User: The target is an anti-sigma factor from Rhodococcus.

Target sequence: MTRAITPEPNVDGDESAIELGVHADASQLSVTRAVAATLAAQEDFDIDSIADIRLAIDEACSRLIVRATPGARMVCRFVPSDTEIHVAVTTTTIDRAALDANGFGWHVLNALTDSVSTYQSEAADGVITTTIEFSKRKHGWDE

Starting minibinder: MSSEEKEEAMALLLELFKEATERGDKAAVRKLAKFYRIYIRDSNNYKDLLDKLRKFREIFRRQ

Co-folded model of the target and the binder:
């Protein structure tokens, strides 16, 4: 009755993903930082990488909070894997204006992470969601 | 608070951030990111940011 091990996991749909839902408000940033740091420590990231992840999620969340719709919920999705942790932060935003690629917060995200991107989608009712996602690789060759 | 002070503070912050990034000095990058959080995001105090950045610049560029 037991089946053999299946192919590589689907990261975007992985049941191991951890989601944190908070109000899109600056008062919630300390909780988001604490959760990110805890998960990074559980995944054996070194102290410098944990600091990078904390600052990155803080910046991603704060950039979204500035543009969030009134009363919006913000979802932080954490997907650890053997080689990295992937983090996606999503909320509903008031317009389609792209996040300023030359804003200082974007420079922070790029400098402290191994990849960062942002995207928006619009539902039929005009509701806009904006996602910032980043990844931080585990050092597997040279610590 | 004048818009000139804001522009000067943000220009200096970006300049130093780029230099720290180019050197691979992650501690400096983190410190500058924390200055941005504390003085801009949390308190909107460009004057104190500018003062901190000028002191940081003196030490950083002596390395």
């Amino acid at each position: 009755m037991t089946r053999a091990i299946t192919p590589e996991p689907n990261v975007d749909g992985d049941e191991s993903a951890i989601e944190l839902g908070v109000h899109a408000d600056a008062s919630q940033l300390s909780v988001t930082r604490a959760v990110a740091a805890t998960l990074a420590a559980q995944e054996d990231f070194d102290i410098d990488s944990i600091a990078d992840i904390r600052l990155a999620i803080d910046e991603a969340c704060s950039r979204l909070i500035v543009r969030a719709t009134p009363g919006a919920r913000m979802v932080c999705r954490f997907v650890p894997s053997d080689t990295e942790i992937h983090v996606a932060v999503t909320t509903t935003t008031i317009d389609r204006a792209a996040l300023d690629a030359n804003g200082f917060g974007w420079h922070v995200l790029n400098a402290l992470t191994d990849s960062v991107s942002t995207y928006q989608s619009e539902a039929a009712d005009g509701v806009i969601t904006t996602t910032i996602e980043f990844s931080k690789r585990k050092h597997g060759w040279d610590e | 608070m004048s818009s000139e002070e804001k522009e000067e503070a943000m220009a200096l912050l970006l300049e130093l951030f780029k230099e720290a990034t180019e050197r691979g000095d992650k501690a400096a990058v983190r410190k500058l990111a924390k200055f941005y959080r504390i003085y801009i995001r949390d308190s909107n105090n460009y004057k104190d940011l500018l003062d901190k950045l000028r002191k940081f610049r003196e030490i950083f560029r002596r390395q």

Advisor: All structures and binding effects here are computed estimates, and none has been tested by experiment.

User: What happens when the binder changes serine 2 to glutamate, lysine 26 to methionine and alanine 33 to threonine?

Advisor: Computed binding goes up, and this design becomes the current lead. Met26, in the binder's second helix, gives up a salt bridge to the target's Asp52 but removes a positive charge near Lys136, and grazes Ala111 and Leu112. The larger Thr33 keeps alanine's contact with the target's Val108 and adds Leu55. Glu2 makes no lasting contact. Less repulsion and fuller packing may both help, but neither is tested alone.

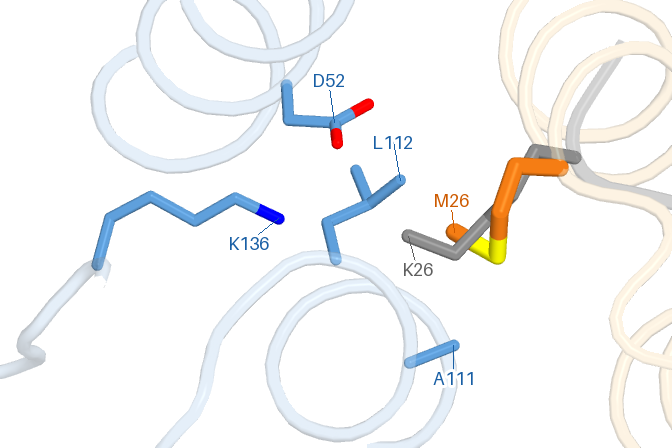
Lysine 26 to methionine near the target's Asp52, Ala111, Leu112 and Lys136, with the old side chain gray, the new one orange and target residues blue. Only one of the repeated predictions is pictured each time, with dashes for its possible hydrogen bonds; some don't hold up in repeat predictions, and the text doesn't count them.

User: How about lysine 18 to phenylalanine, in the first helix?

Advisor: That design is inferior by the score, so the swap is dropped. The ring rests against the target's His107, which lysine only brushed, but the binder's Leu14 loses its own contact with that histidine. One contact may simply displace another.

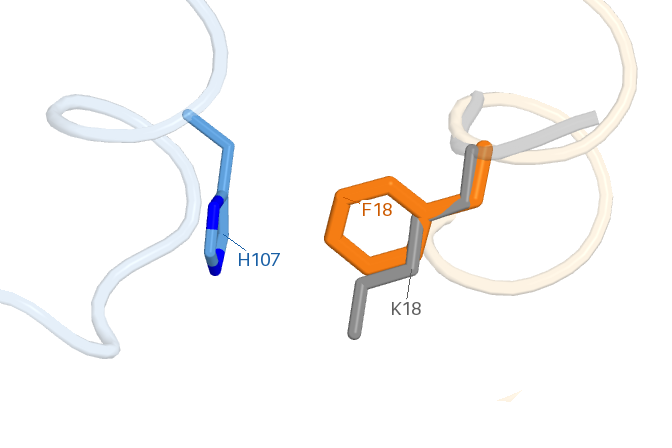
Lysine 18 to phenylalanine beside the target's His107.

User: And serine 3 to glutamate?

Advisor: Computed binding is essentially unchanged, and Ser3 stays. Neither side chain at the start of the first helix holds on to the target, so the added charge has no evident partner.

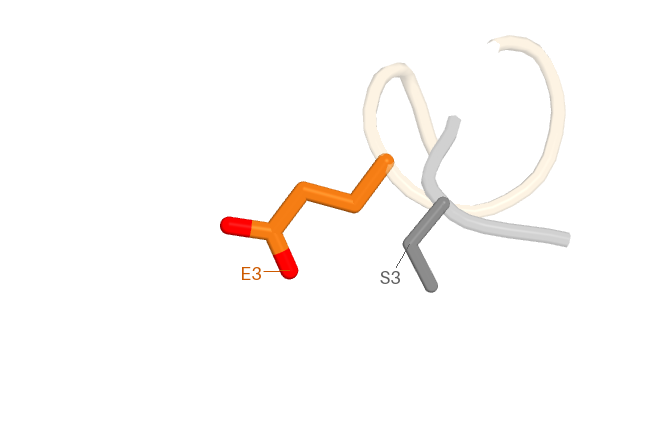
Serine 3 to glutamate, with no target residue close enough to draw.

User: What about leucine 13 to phenylalanine, phenylalanine 17 to leucine and leucine 32 to phenylalanine together?

Advisor: Computed binding goes down, and the current lead stands. Phe13 adds the target's Val108 to its contact with Phe104. The smaller Leu17 keeps His107, Val108 and Ala111 but loses Phe104, while position 32 stays off the interface. Gains elsewhere, including a hydrogen bond from the binder's Tyr36 to the target's Glu59, do not rescue the design. Losing the ring at 17 is a plausible cost, though these swaps cannot be separated here.

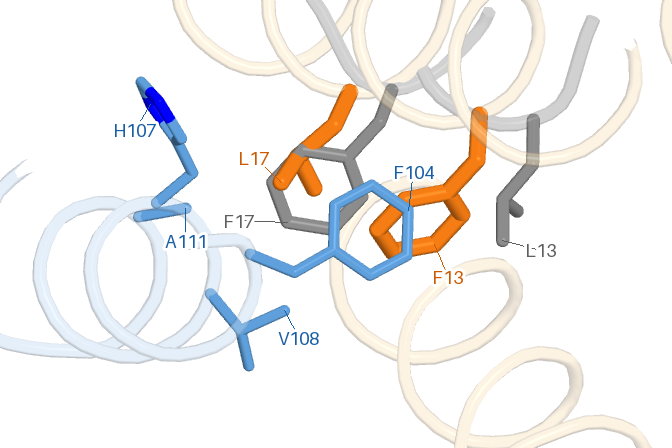
Phenylalanine 17 to leucine and leucine 13 to phenylalanine, with the target's Phe104, His107, Val108 and Ala111.

User: Suppose we combine leucine 13 to aspartate, valine 29 to methionine and arginine 30 to glutamate?

Advisor: The design is far inferior by the score and is set aside. It has no reliable modeled pose, so only the old contacts offer clues. The binder's Arg30 forms a salt bridge with the target's Asp52 and hydrogen-bonds to the backbone of Asp48; glutamate would probably be repelled by these acids. Aspartate at 13 would put a charge where leucine meets the target's nonpolar Phe104. Val29 only skims Ala111 and Leu112, and methionine's effect there is unclear.

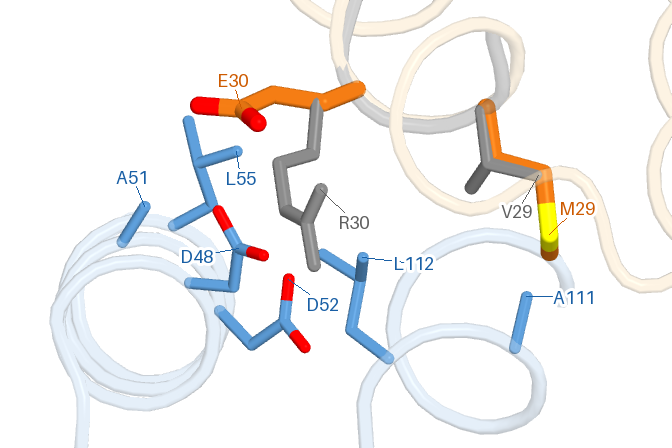
Arginine 30 to glutamate and valine 29 to methionine, overlaid on the earlier pose near the target's Asp48, Asp52, Leu55, Ala111 and Leu112.

User: What comes of lysine 18 to phenylalanine, phenylalanine 35 to leucine and arginine 37 to methionine?

Advisor: This design is superior by the score, and all three swaps enter the current lead. The binder's Arg37 sat near the target's Arg33, a like charge. Neutral Met37 removes that pairing and lies against Leu55 and Asp58. The binder's Tyr36 also gains packing and a hydrogen bond with the target's Glu59. Phe18 meets His107, and position 35 has no persistent contact either way. Since Phe18 was unfavorable alone, Met37 is a plausible source of the gain, but it is not isolated.

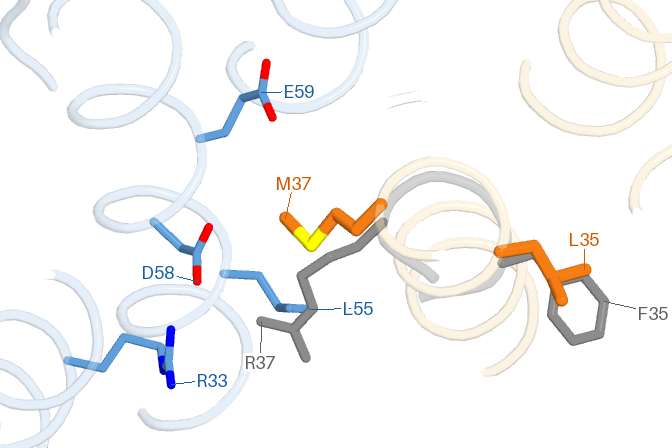
Arginine 37 to methionine and phenylalanine 35 to leucine, with the target's Arg33, Leu55, Asp58 and Glu59.

User: What does phenylalanine 17 to leucine do by itself?

Advisor: Computed binding goes down sharply, so Phe17 stays. Its ring spans the target's Phe104, His107, Val108 and Ala111, whereas leucine now reaches just the first two. Leucine covers only part of this patch in both designs that carry it, which suggests that the position needs a broad side chain as well as a hydrophobic one.

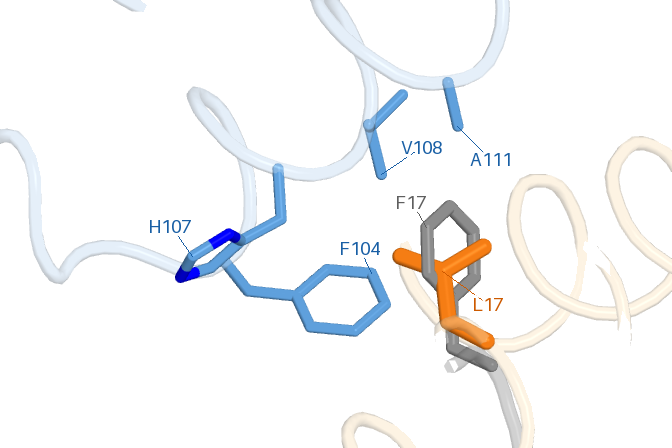
Phenylalanine 17 to leucine against the target's Phe104, His107, Val108 and Ala111.

User: How does the binder fare with leucine 14 to glutamine, phenylalanine 18 to asparagine and threonine 33 to tryptophan?

Advisor: It is inferior by a wide margin in the score, and none of these is kept. No dependable pose emerges. In the current lead, Leu14 covers the target's Phe104 and His107, Phe18 touches His107, and Thr33 fits against Leu55 and Val108. Polar amides could weaken the first helix's nonpolar packing, and tryptophan may be too bulky for threonine's space.

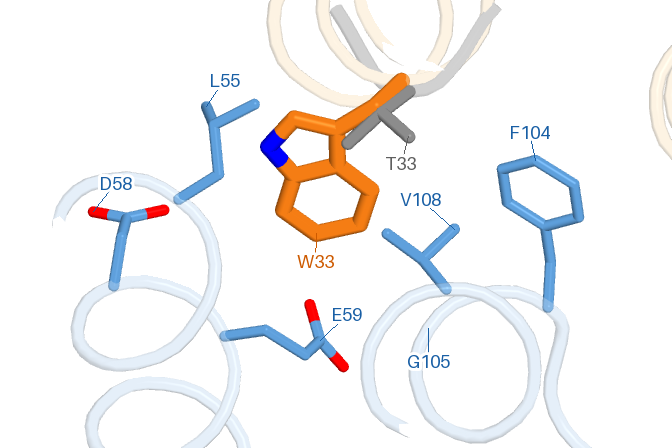
Threonine 33 to tryptophan among the target's Leu55, Asp58, Glu59, Phe104, Gly105 and Val108.

User: And phenylalanine 18 to methionine?

Advisor: The score is about level, and the current lead keeps Phe18. Methionine leans on the target's His107 as the ring does, so this contact does not seem to require an aromatic side chain.

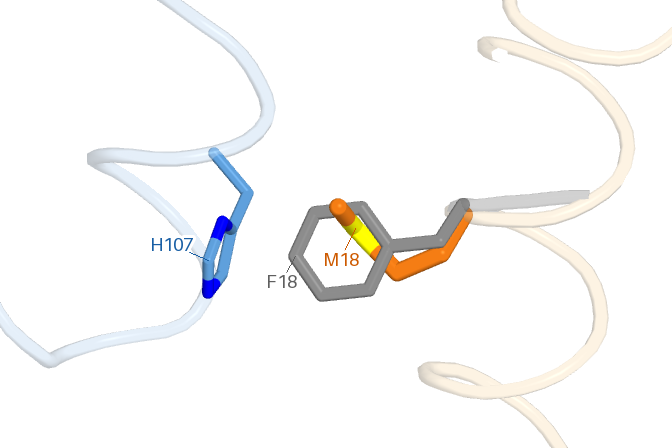
Phenylalanine 18 to methionine next to the target's His107.

User: What about phenylalanine 18 to isoleucine, threonine 21 to leucine and threonine 33 to asparagine?

Advisor: Computed binding goes down steeply, and the design is discarded. Its placement on the target is too uncertain to show new contacts. Asparagine would bring a more polar group to Thr33's spot against the target's Leu55 and Val108. Leucine adds bulk where Thr21 just reaches Ala111, and branched isoleucine may meet His107 differently from Phe18. Any of these could contribute.

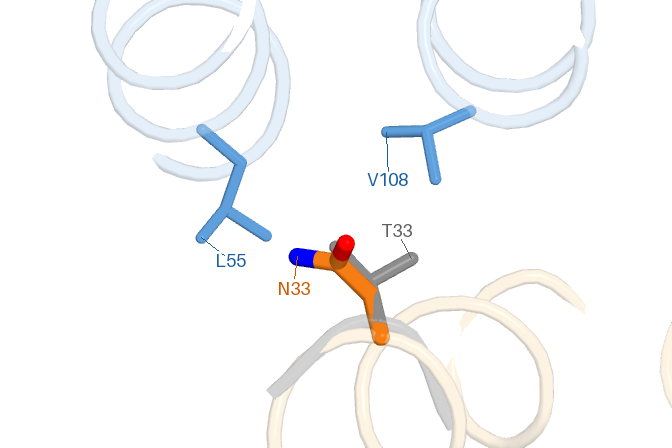
Threonine 33 to asparagine, superimposed on the earlier pose beside the target's Leu55 and Val108.

User: What follows from leucine 14 to valine, lysine 34 to aspartate and arginine 41 to glutamine?

Advisor: The result is much inferior by the score, leaving the current lead in place. Gln41 keeps a hydrogen bond to the target's Ser62 and touches Leu29, but loses arginine's salt bridges to Asp58 and Glu59. The shorter Val14 retains Phe104 without His107. Asp34 only grazes Arg54 and Leu55, where lysine lay against Leu55. The binder's Thr33 also loses the target's Val108, and Tyr36 loses Glu59. Making this helix more negative beside an acidic surface is probably costly, though the losses are widespread.

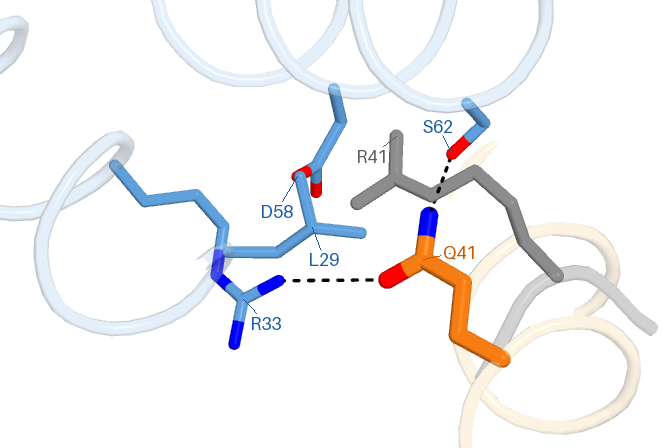
Arginine 41 to glutamine near the target's Leu29, Arg33, Asp58 and Ser62, with the old binder overlaid on the new pose.

User: How about leucine 13 to tyrosine?

Advisor: Computed binding goes down, and Leu13 is retained. Both side chains sit against the target's Phe104, so the contacts do not explain the drop. The earlier design with phenylalanine here also fell behind, although it carried other swaps.

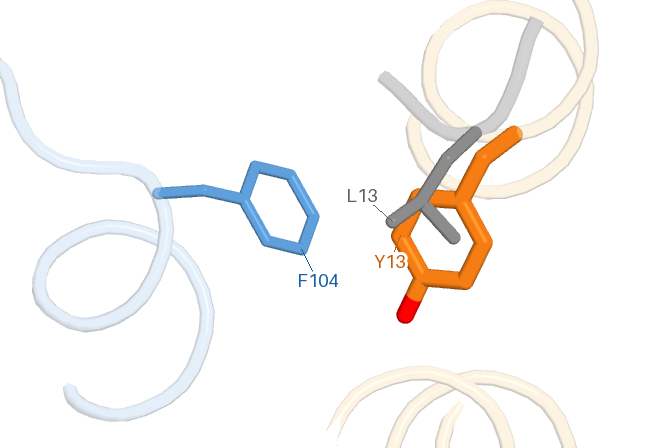
Leucine 13 to tyrosine beside the target's Phe104.

User: And threonine 21 to valine?

Advisor: By the score, this design is far inferior, so Thr21 remains. Valine only exchanges a hydroxyl for a methyl, yet its faint contact is with the target's His107 instead of Ala111, and the interface shifts. The binder's Phe17 loses Ala111, while its Arg30 loses packing and a salt bridge with Asp48 and approaches the positive Lys136. New contacts from the binder's Thr33 to Leu112 and Lys34 to Asp52 do not compensate. Threonine may help set how the helices sit on the target.

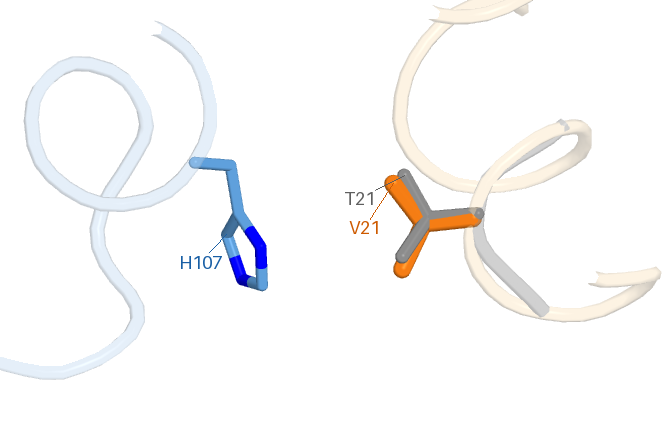
Threonine 21 to valine near the target's His107, with the old binder superimposed on the new pose.

User: What does tyrosine 36 to valine do?

Advisor: It sends computed binding far down, and the swap is not kept. The model finds no trustworthy arrangement for the complex. In the current lead, Tyr36 hydrogen-bonds to the target's Glu59 and nestles against it, Phe104, Gly105 and Val108. Valine has neither the reach nor the hydroxyl, so it probably gives up both roles.

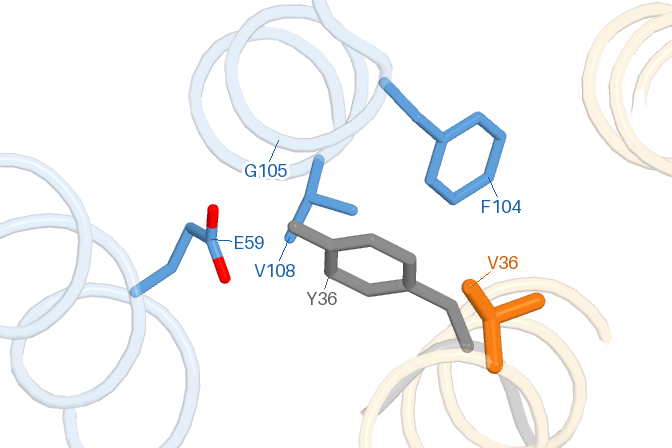
Tyrosine 36 to valine, placed on the earlier pose with the target's Glu59, Phe104, Gly105 and Val108.

User: And serine 43 to glycine?

Advisor: Computed binding goes up, making this design the current lead. Neither residue in this binder loop has a stable contact with the target, so contacts cannot account for the gain. Glycine allows more backbone angles and might ease the turn after the second helix, but that is conjecture.

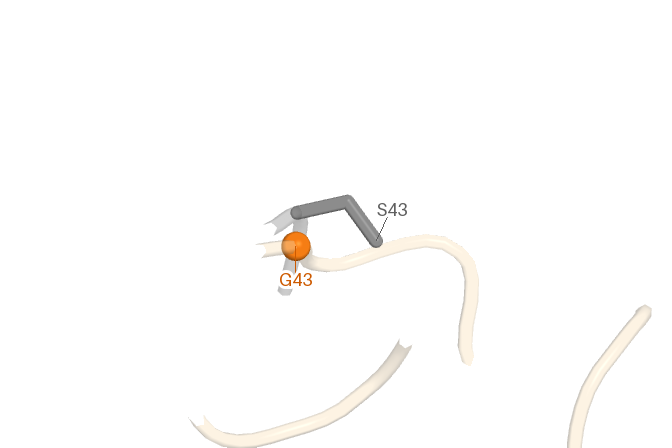
Serine 43 to glycine, with no target residue near enough to show.

User: What about lysine 34 to leucine?

Advisor: Computed binding hardly moves, and Lys34 stays. Lysine's long chain rests on the target's Leu55, which leucine only brushes. Neither that packing nor the positive charge appears essential here.

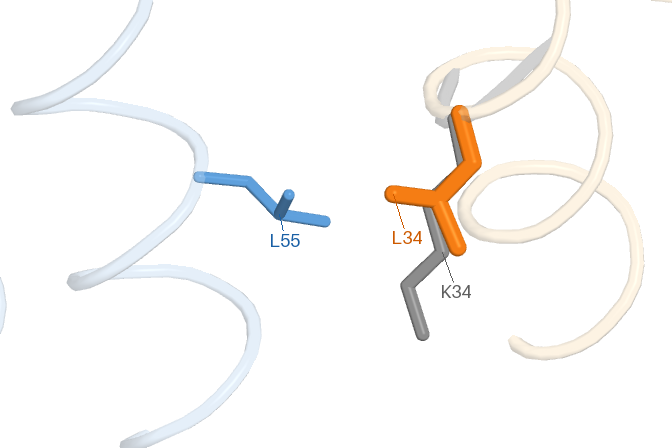
Lysine 34 to leucine beside the target's Leu55.

User: Which design is best overall, and what does this target want from a binder?

Advisor: The best is the one that introduces Gly43 while retaining Glu2, Phe18, Met26, Thr33, Leu35 and Met37. It is far superior to the start by the score, and its interface is confidently predicted.

Its sequence is: MESEEKEEAMALLLELFFEATERGDMAAVRKLTKLYMIYIRDGNNYKDLLDKLRKFREIFRRQ

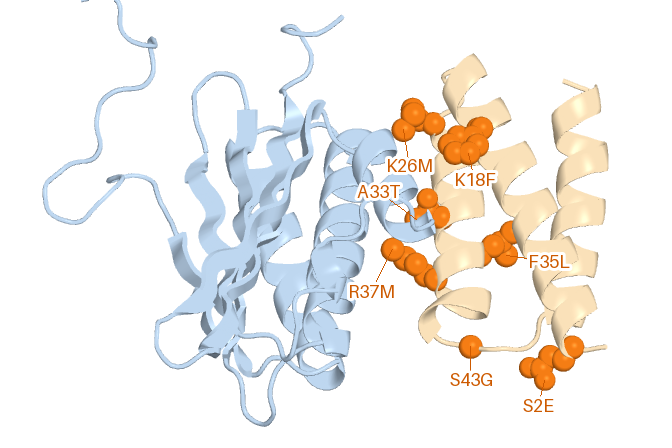
The whole final complex, with the target pale blue, the binder pale orange and side chains that differ from the start as orange spheres.

The predictions favor broad nonpolar coverage of the target's Phe104, His107, Val108 and Ala111. The binder's Phe17 is central, flanked by leucines at 13 and 14 and phenylalanine or methionine at 18. Tyr36 links that patch to the target's Glu59, with a ring for packing and a hydroxyl for hydrogen bonding.

Along the second helix, the favored designs pair the binder's Arg30 with the target's Asp48 and Asp52, and Arg41 with Asp58, Glu59 and Ser62. Between them, compact Thr33 and neutral Met37 cover the target's Leu55. Support for these four positions comes only from combined swaps.

The predictions argue most clearly against shrinking the binder's Phe17 or Tyr36, exchanging Thr21 for valine, or putting tyrosine at 13. More tentatively, they disfavor acids facing the target's acidic patch, and positive charges near its Arg33 or Lys136.